Interviewer: The target is the ElaA protein from Actinomycetes: MPLTIETRTADTITAAELYPLLRLRVDVFVVEQTCPYPDLDGRDLLPDTLQVWAHEDGEVLGCIRVLGAGTPEPAIGRVATAGPARGRGVAAALIERGIELCGPDATIHLHAQAHLEGWYGRFGFERAGADYDEDGIPHVPMTRVPRTARG

The starting minibinder is: SLYEKIKKAIEKGDDSYAKLLKAYVKEVAKKYGLKESYVKQLESLIEMIKISKKEHKLVLVELLFEVVELLIKKN

Predicted complex (target, then binder):
């Protein structure tokens, strides 16, 4: 079955589209992972925020959030995959689309769980600082530098 | 029901629904002894509802009630 990837701004996303994305994030980050900070941080509906998700026949399989799309230093985050959809390359497809949406000249920021540093490296992300611990879960700040900035 | 009161307030553009949601979260947090991090998640959702477009508010209220039940169960 082919994945369909959707992209919406705050202006274009419908309530029916928004609910299952946020529910997936709550299930993954708040319930499963017990995230110590609020997942719903007030930034999901800002004008330069993109909601990006993958689905099959309307069933949400995974999502990401792009903050500051169209700016020089956007961020990709809230990378979540539904339990039954894991191991199918859904997150990889979403990261590739998020990078594309940020544009070729952007320096893209994200914060990865430390055990995923190598995985994000496959997309051109590099460590940008020391590991830090969030309530027992080590994280690493990462950036992806555009090819044009490398000269 | 609380949901119906909130739905009617949102439909009329009456901001009193936010006070009802805050009181509900405080009541549930006390009754079930919810972890501080869970209360913060619920409070953040209420703030998101307040700043959201009218057409998104009801679905976010529905999400809040479902999240409350999930957090009670996980607590």
């Amino acid at each position: 079955m082919p994945l369909t990837i959707e992209t919406r701004t705050a202006d274009t996303i419908t309530a029916a589209e928004l609910y299952p994305l946020l529910r997936l994030r709550v299930d993954v980050f708040v319930v499963e992972q017990t995230c110590p900070y609020p997942d719903l941080d007030g930034r999901d509906l800002l004008p330069d925020t993109l909601q990006v998700w993958a689905h099959e026949d309307g069933e949400v399989l995974g999502c990401i959030r792009v903050l500051g799309a169209g700016t020089p230093e956007p961020a990709i985050g809230r990378v979540a995959t539904a339990g039954p959809a894991r191991g199918r390359g859904v997150a990889a497809a979403l990261i590739e689309r998020g990078i594309e949406l940020c544009g070729p000249d952007a320096t893209i920021h994200l914060h990865a769980q430390a055990h995923l540093e190598g995985w994000y490296g496959r997309f051109g992300f590099e460590r940008a600082g020391a590991d830090y611990d969030e309530d027992g879960i080590p994280h690493v700040p990462m950036t992806r530098v555009p090819r044009t900035a490398r000269g | 029901s609380l949901y119906e009161k909130i739905k009617k307030a949102i439909e009329k553009g009456d901001d009193s629904y936010a006070k009802l949601l805050k009181a509900y979260v405080k009541e549930v947090a006390k009754k079930y002894g919810l972890k501080e991090s869970y209360v913060k998640q619920l409070e953040s959702l209420i703030e998101m509802i307040k700043i959201s477009k009218k057409e998104h508010k009801l679905v976010l209220v529905e999400l809040l009630f479902e999240v409350v039940e999930l957090l009670i169960k996980k607590n």

Designer: Every structure and binding outcome here is a prediction, with no measurement behind it.

Interviewer: The first candidate is K40P+L71M. Lys40, in binder helix 3, grazes target Pro38, and Leu71, in helix 4, grazes target Val30. Tighter, looser, or the same binding?

Designer: Looser, by prediction. Pro40 still grazes target Pro38, while Met71 finds no steady contact. Proline may strain the helix, though either mutation could be responsible.

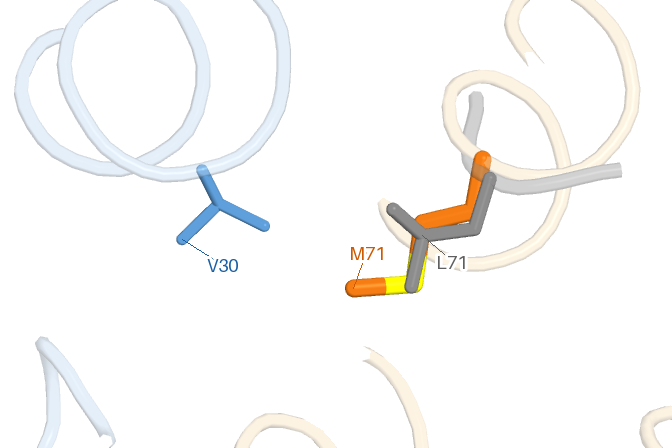
L71M near target Val30, with the old side chain gray, the new one orange and target residues blue. Only one of the repeated predictions is pictured each time, with dashes for its possible hydrogen bonds; the discussion ignores those that don't recur across predictions.

Interviewer: Is M48Q+I51K+H56A an upgrade? Met48 lies against target Leu22, Leu40, Asp44 and Leu45, and Ile51 brushes target Gly42. His56 meets target Ala15 and hydrogen-bonds to Ile13's backbone.

Designer: No, it's a large predicted downgrade, with no reliable docked structure. Putting polar groups by a greasy patch while removing a hydrogen bond plausibly undermines the interface.

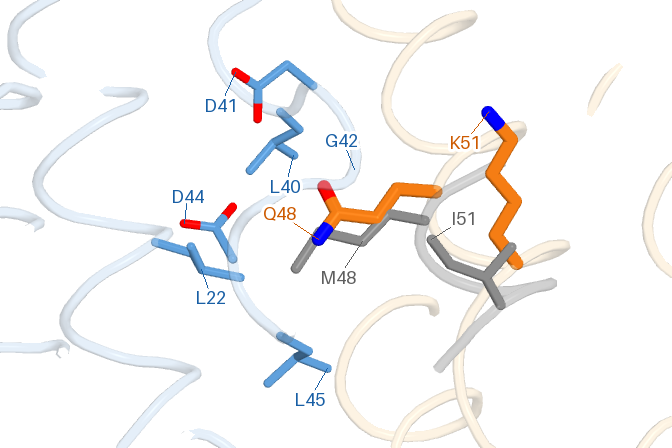
M48Q+I51K beside target Leu22, Leu40, Gly42, Asp44 and Leu45.

Interviewer: Would ordering Y38H+K40R+L70K give me a better binder? Tyr38 has no steady partner, Lys40 grazes target Pro38, and Leu70 rests on target Val31.

Designer: Yes, a better predicted binder, and the new running best. Lys70 forms a salt bridge with target Asp27, despite the like-charged Arg23 nearby. Arg40 hydrogen-bonds to target Pro36's backbone, and His38 skims target Val30 and Thr34. The added polar pairings probably help.

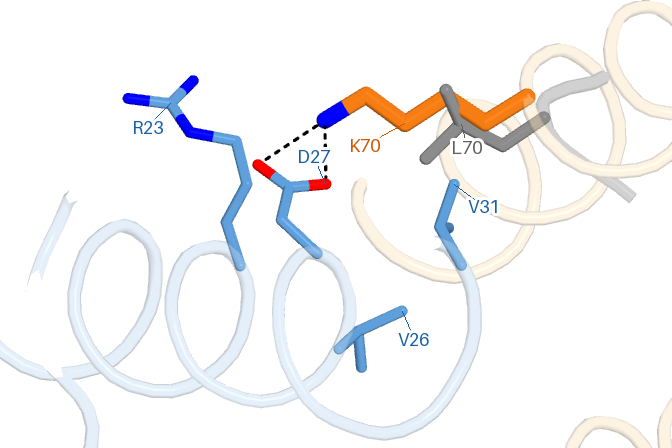
L70K among target Arg23, Val26, Asp27 and Val31.

Interviewer: Could K53N+V59F+L60T tighten the hold? Lys53, in a binder loop, makes a salt bridge and backbone hydrogen bond with target Asp11. Val59 sits on target Ala15 and Tyr19, and Leu60 brushes target Leu18 and Leu22.

Designer: No, the modelled hold is far looser, with no convincing placement. Asparagine gives up the charge pair, and phenylalanine may not fit valine's space.

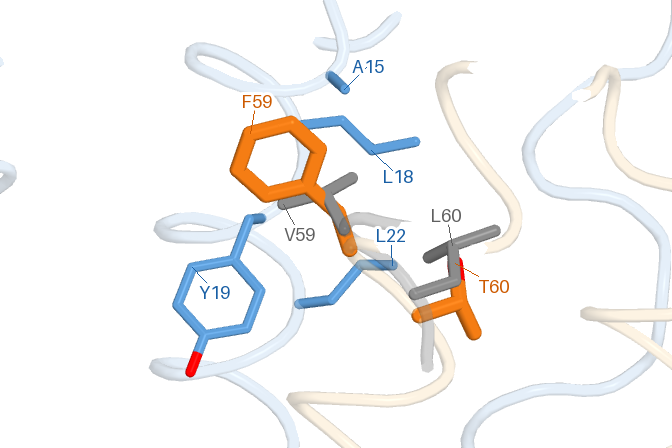
V59F+L60T facing target Ala15, Leu18, Tyr19 and Leu22.

Interviewer: What's the verdict on R40I+M48G+K74R? Arg40 bonds to target Pro36's backbone, Met48 covers the target's leucine patch, and Lys74 touches and hydrogen-bonds to target Val31.

Designer: Much looser, as predicted. Arg74 keeps its contacts, but Ile40 loses the hydrogen bond and Gly48 only skims target Gly42. Uncovering the leucines is the likeliest cost.

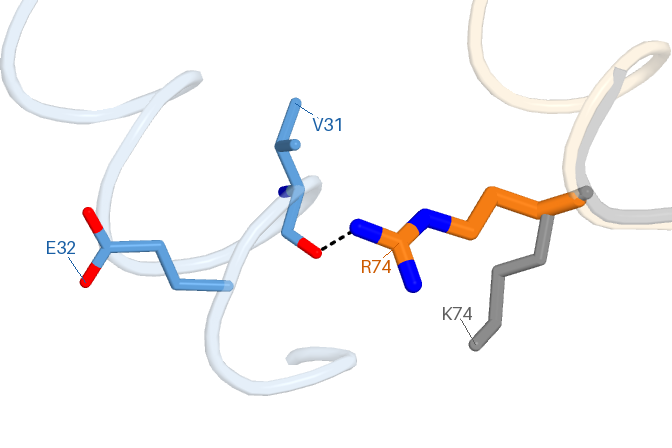
K74R near target Val31 and Glu32, with the old binder laid onto the new pose.

Interviewer: Is E55Y+E66S+K70R an upgrade over the running best? Glu55 grazes target Ala15. Glu66 hydrogen-bonds to target Tyr19 and pairs with Arg23, while Lys70 pairs with target Asp27.

Designer: No, a steep computed downgrade. Arg70 keeps its salt bridge and Tyr55 makes only glancing contacts. Ser66 loses both polar links, perhaps leaving target Arg23 uncompensated beside a positive binder residue.

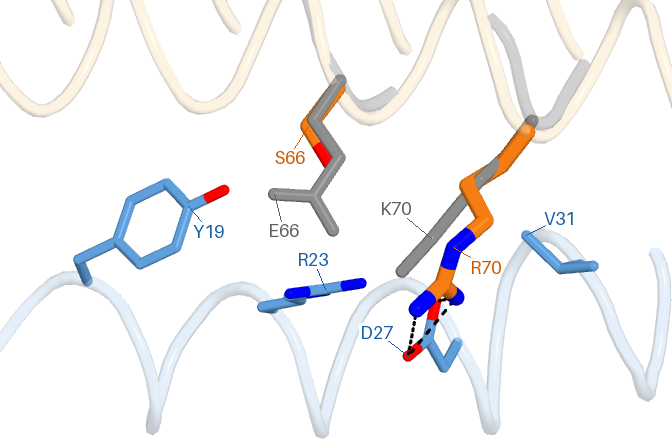
E66S+K70R opposite target Tyr19, Arg23, Asp27 and Val31.

Interviewer: Would S52P+K53R+L63F be a better binder to order? Ser52 brushes target Leu45, Lys53 holds target Asp11, and Leu63 nestles against target Tyr19, Leu22 and Arg23.

Designer: No, it's predicted to be far worse. Pro52 settles on target Leu45 and Phe63 also reaches target Val26, yet Arg53 loses the bonds to Asp11. That loss, a stiffened loop or crowding could outweigh the extra contact.

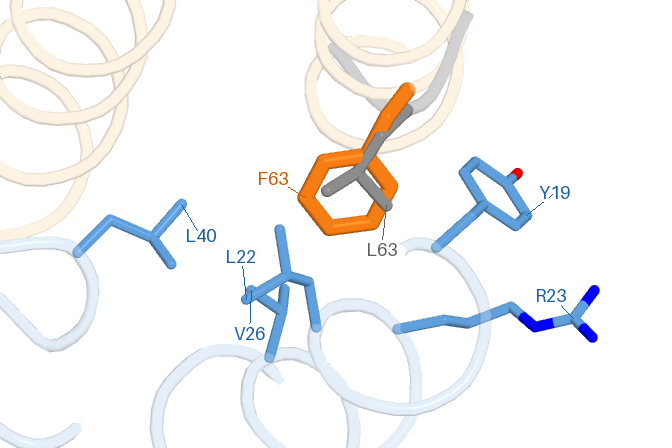
L63F against target Tyr19, Leu22, Arg23 and Val26.

Interviewer: Could S37N+M48F give a tighter hold? Ser37 touches target Pro36, and Met48 covers the leucine patch.

Designer: Yes, a tighter modelled hold, so both mutations carry forward. Phe48 keeps methionine's partners and adds target Gly42. Asn37 meets target Thr34 and hydrogen-bonds to Cys35's backbone, although binder Arg40 and Ser44 lose their backbone bonds. A broad hydrophobic ring plausibly suits the patch, but Asn37 may share the credit.

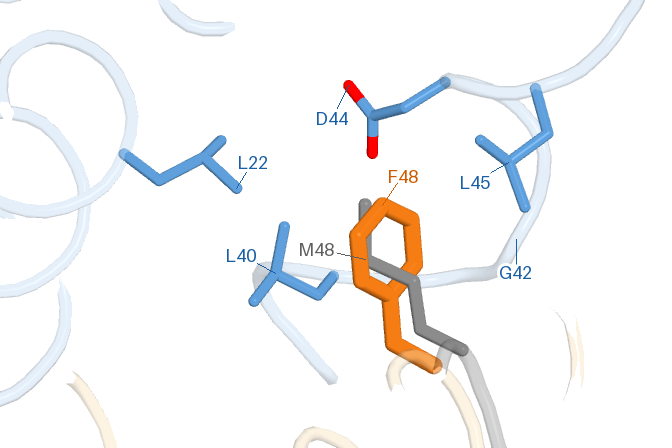
M48F over target Leu22, Leu40, Gly42, Asp44 and Leu45.

Interviewer: Tighter, looser, or the same for Q41N+S44G+V59A? Gln41 touches target Val30 and Pro38 and bonds to the backbone of Cys35, Tyr37 and Asp39. Ser44 skims target Pro38 and Leu40, and Val59 rests on target Ala15.

Designer: Looser in the prediction. Asn41 preserves glutamine's contacts, while Gly44 and Ala59 hardly reach the target. Thinner packing or a helix loosened by glycine may explain it.

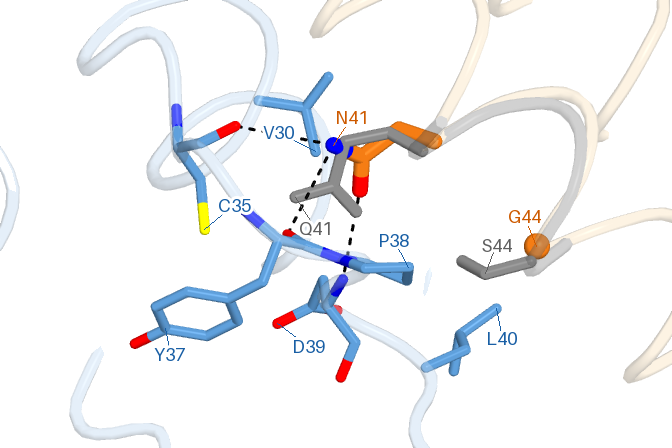
Q41N+S44G beside target Val30, Cys35 and Tyr37 through Leu40.

Interviewer: Is L45M an upgrade? The binder's Leu45 leans on target Leu40.

Designer: Yes, a predicted upgrade, and it joins the running best. Met45 has the same partner, so the contacts don't explain the gain. Its flexible, unbranched chain may simply fit better.

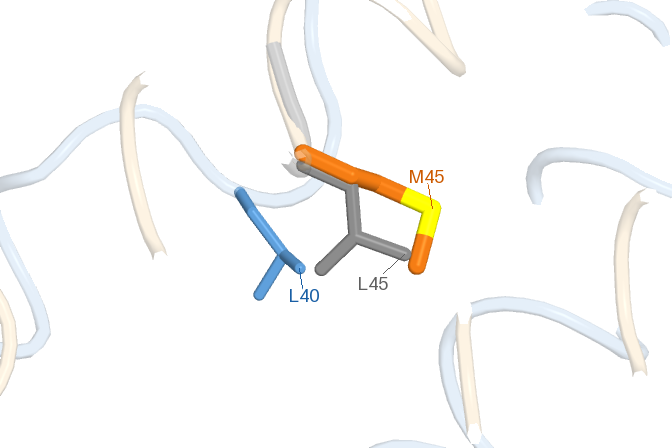
L45M next to target Leu40.

Interviewer: Would ordering E66D get me a better binder? Glu66 now hydrogen-bonds to target Tyr19 and lies against Arg23.

Designer: No, an equivalent one by prediction, so Glu66 stays. The shorter Asp66 loses those contacts and sits near target Asp27's like charge. The Tyr19 bond therefore seems dispensable.

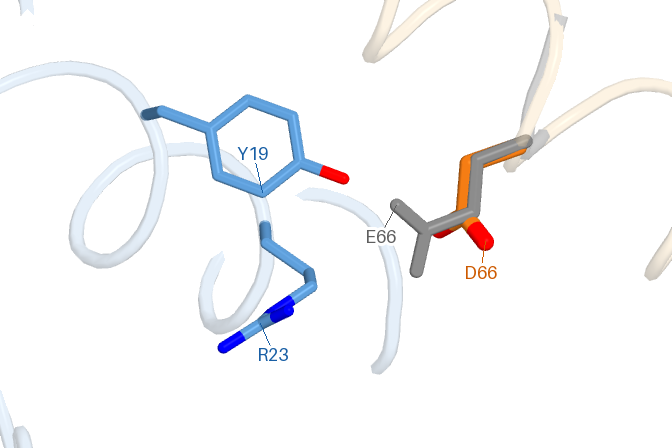
E66D near target Tyr19 and Arg23.

Interviewer: Could E62Q+L63K+E66V strengthen the hold? Glu62 brushes target Tyr19, while Leu63 and Glu66 both meet target Tyr19 and Arg23, with Leu63 also on Leu22.

Designer: No, the expected hold is much looser, and no dependable pose emerges. Lysine would bring positive charge into a packed spot beside target Arg23 just as neighboring acids disappear, a plausible cause.

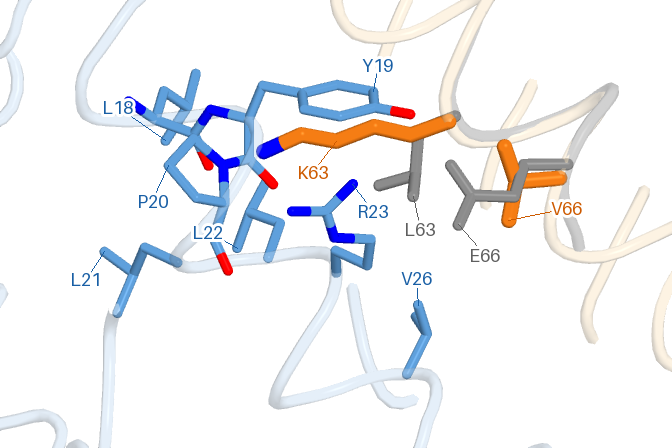
L63K+E66V by target Tyr19, Leu22, Arg23 and Val26, with the variant laid onto the earlier design's pose.

Interviewer: Your verdict on Q41N+E62L+V67T? Gln41 grips the target's Cys35 to Asp39 loop, Glu62 brushes target Tyr19, and Val67 touches target Val26.

Designer: Tighter, as modelled, and it becomes the running best. Each new residue keeps its predecessor's contacts, while binder Asn37 shifts its hydrogen bond to target Thr34 and settles against Cys35 and Pro36. No single mutation clearly explains the gain, but it suggests S44G or V59A caused the earlier loss alongside Q41N.

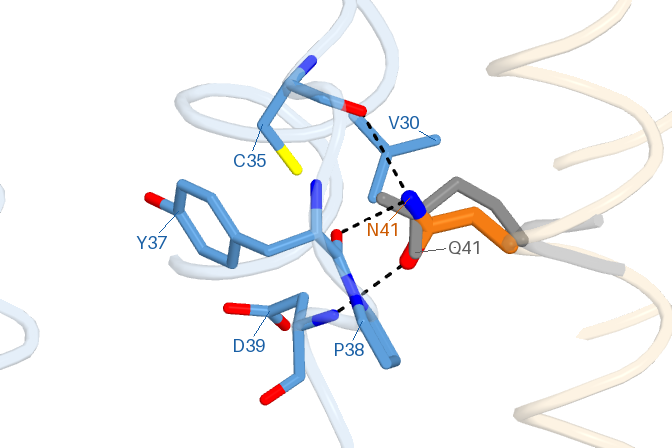
Q41N with target Val30, Cys35, Tyr37, Pro38 and Asp39.

Interviewer: Is L60W+L71I an upgrade? Leu60 contacts target Leu18, and Leu71 contacts target Val31.

Designer: No, a sideways move in the predictions, and it isn't kept. Trp60 spreads onto target Tyr19 and Leu22, but Ile71 withdraws somewhat and binder Lys53 loses its backbone bond to target Asp11. Gains and losses may cancel.

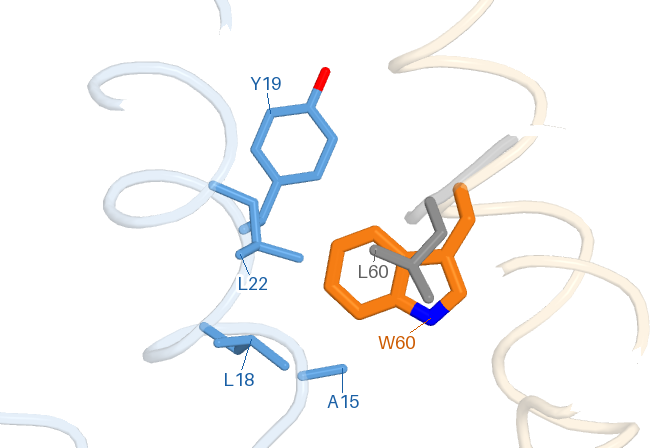
L60W among target Ala15, Leu18, Tyr19 and Leu22.

Interviewer: Would L62F be a better binder to order? Leu62 only grazes target Tyr19.

Designer: No, it's predicted to be equivalent, so Leu62 stays. Phe62 does lie against the tyrosine, but this contact, probably peripheral, seems to add little.

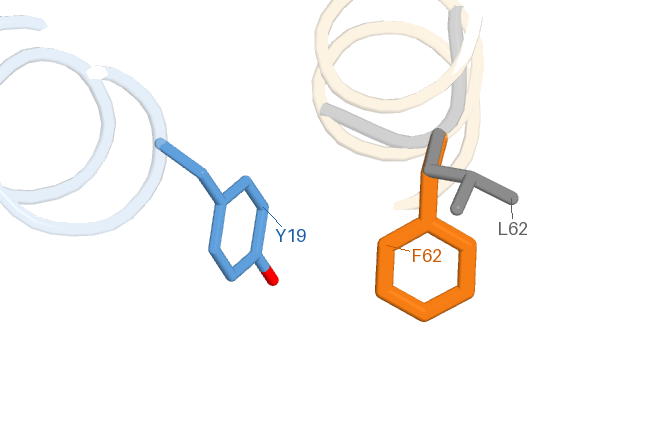
L62F beside target Tyr19.

Interviewer: Could H38F+L60V tighten the hold? His38 hydrogen-bonds to target Thr34 and Val30's backbone, and Leu60 contacts target Leu18.

Designer: No, the computed hold stays similar, and neither mutation is kept. Phe38 touches target Thr34 without hydrogen bonds, and Val60 just skims target Leu18 and Leu22. Both positions appear fairly tolerant.

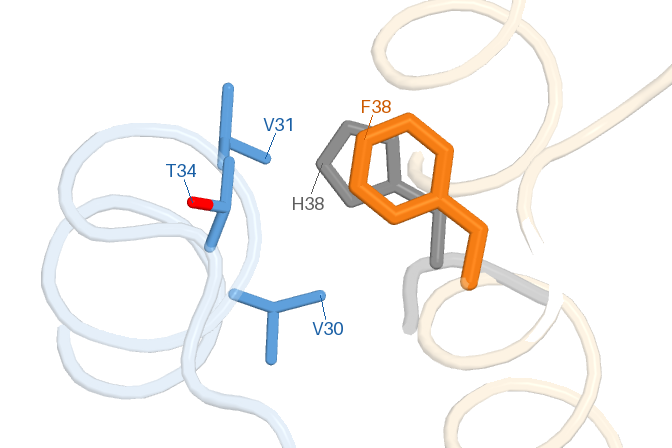
H38F near target Val30, Val31 and Thr34.

Interviewer: Which design comes out best overall?

Designer: The Q41N+E62L+V67T candidate, which also carries S37N+Y38H+K40R+L45M+M48F+L70K. It is predicted to bind far better than the start, with a confidently modelled interface: SLYEKIKKAIEKGDDSYAKLLKAYVKEVAKKYGLKENHVRNLESMIEFIKISKKEHKLVLVLLLFETVEKLIKKN

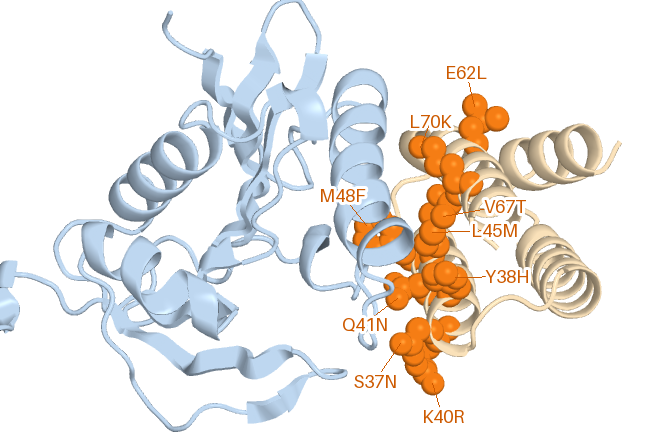
The final complex, with the target pale blue, the binder pale orange and side chains that differ from the start as orange spheres.

Interviewer: What does this target want from a binder?

Designer: On binder helix 3, the predictions favor a large hydrophobic residue at 48, such as phenylalanine, over target Leu40 and Leu45, with methionine at 45 beside it. That is the only gain traced to a single mutation. Amide side chains at 37 and 41 suit the backbone of the target's Thr34 to Asp39 loop.

On helix 4, they favor valine at 59 and leucine at 63 against the target's Ala15 to Arg23 stretch, an acid at 66 near target Arg23, and lysine at 70 for target Asp27. The best design also keeps Lys53 by target Asp11, His56 on target Ile13 and Lys74 on target Val31. Binder positions 38, 60 and 62 allow some variety.

The predictions disfavor glycine or glutamine at 48, lysine or phenylalanine at 63, resizing Val59, replacing Lys53, and proline or glycine within helix 3. Those warnings all come from combined mutations, so each remains an inference.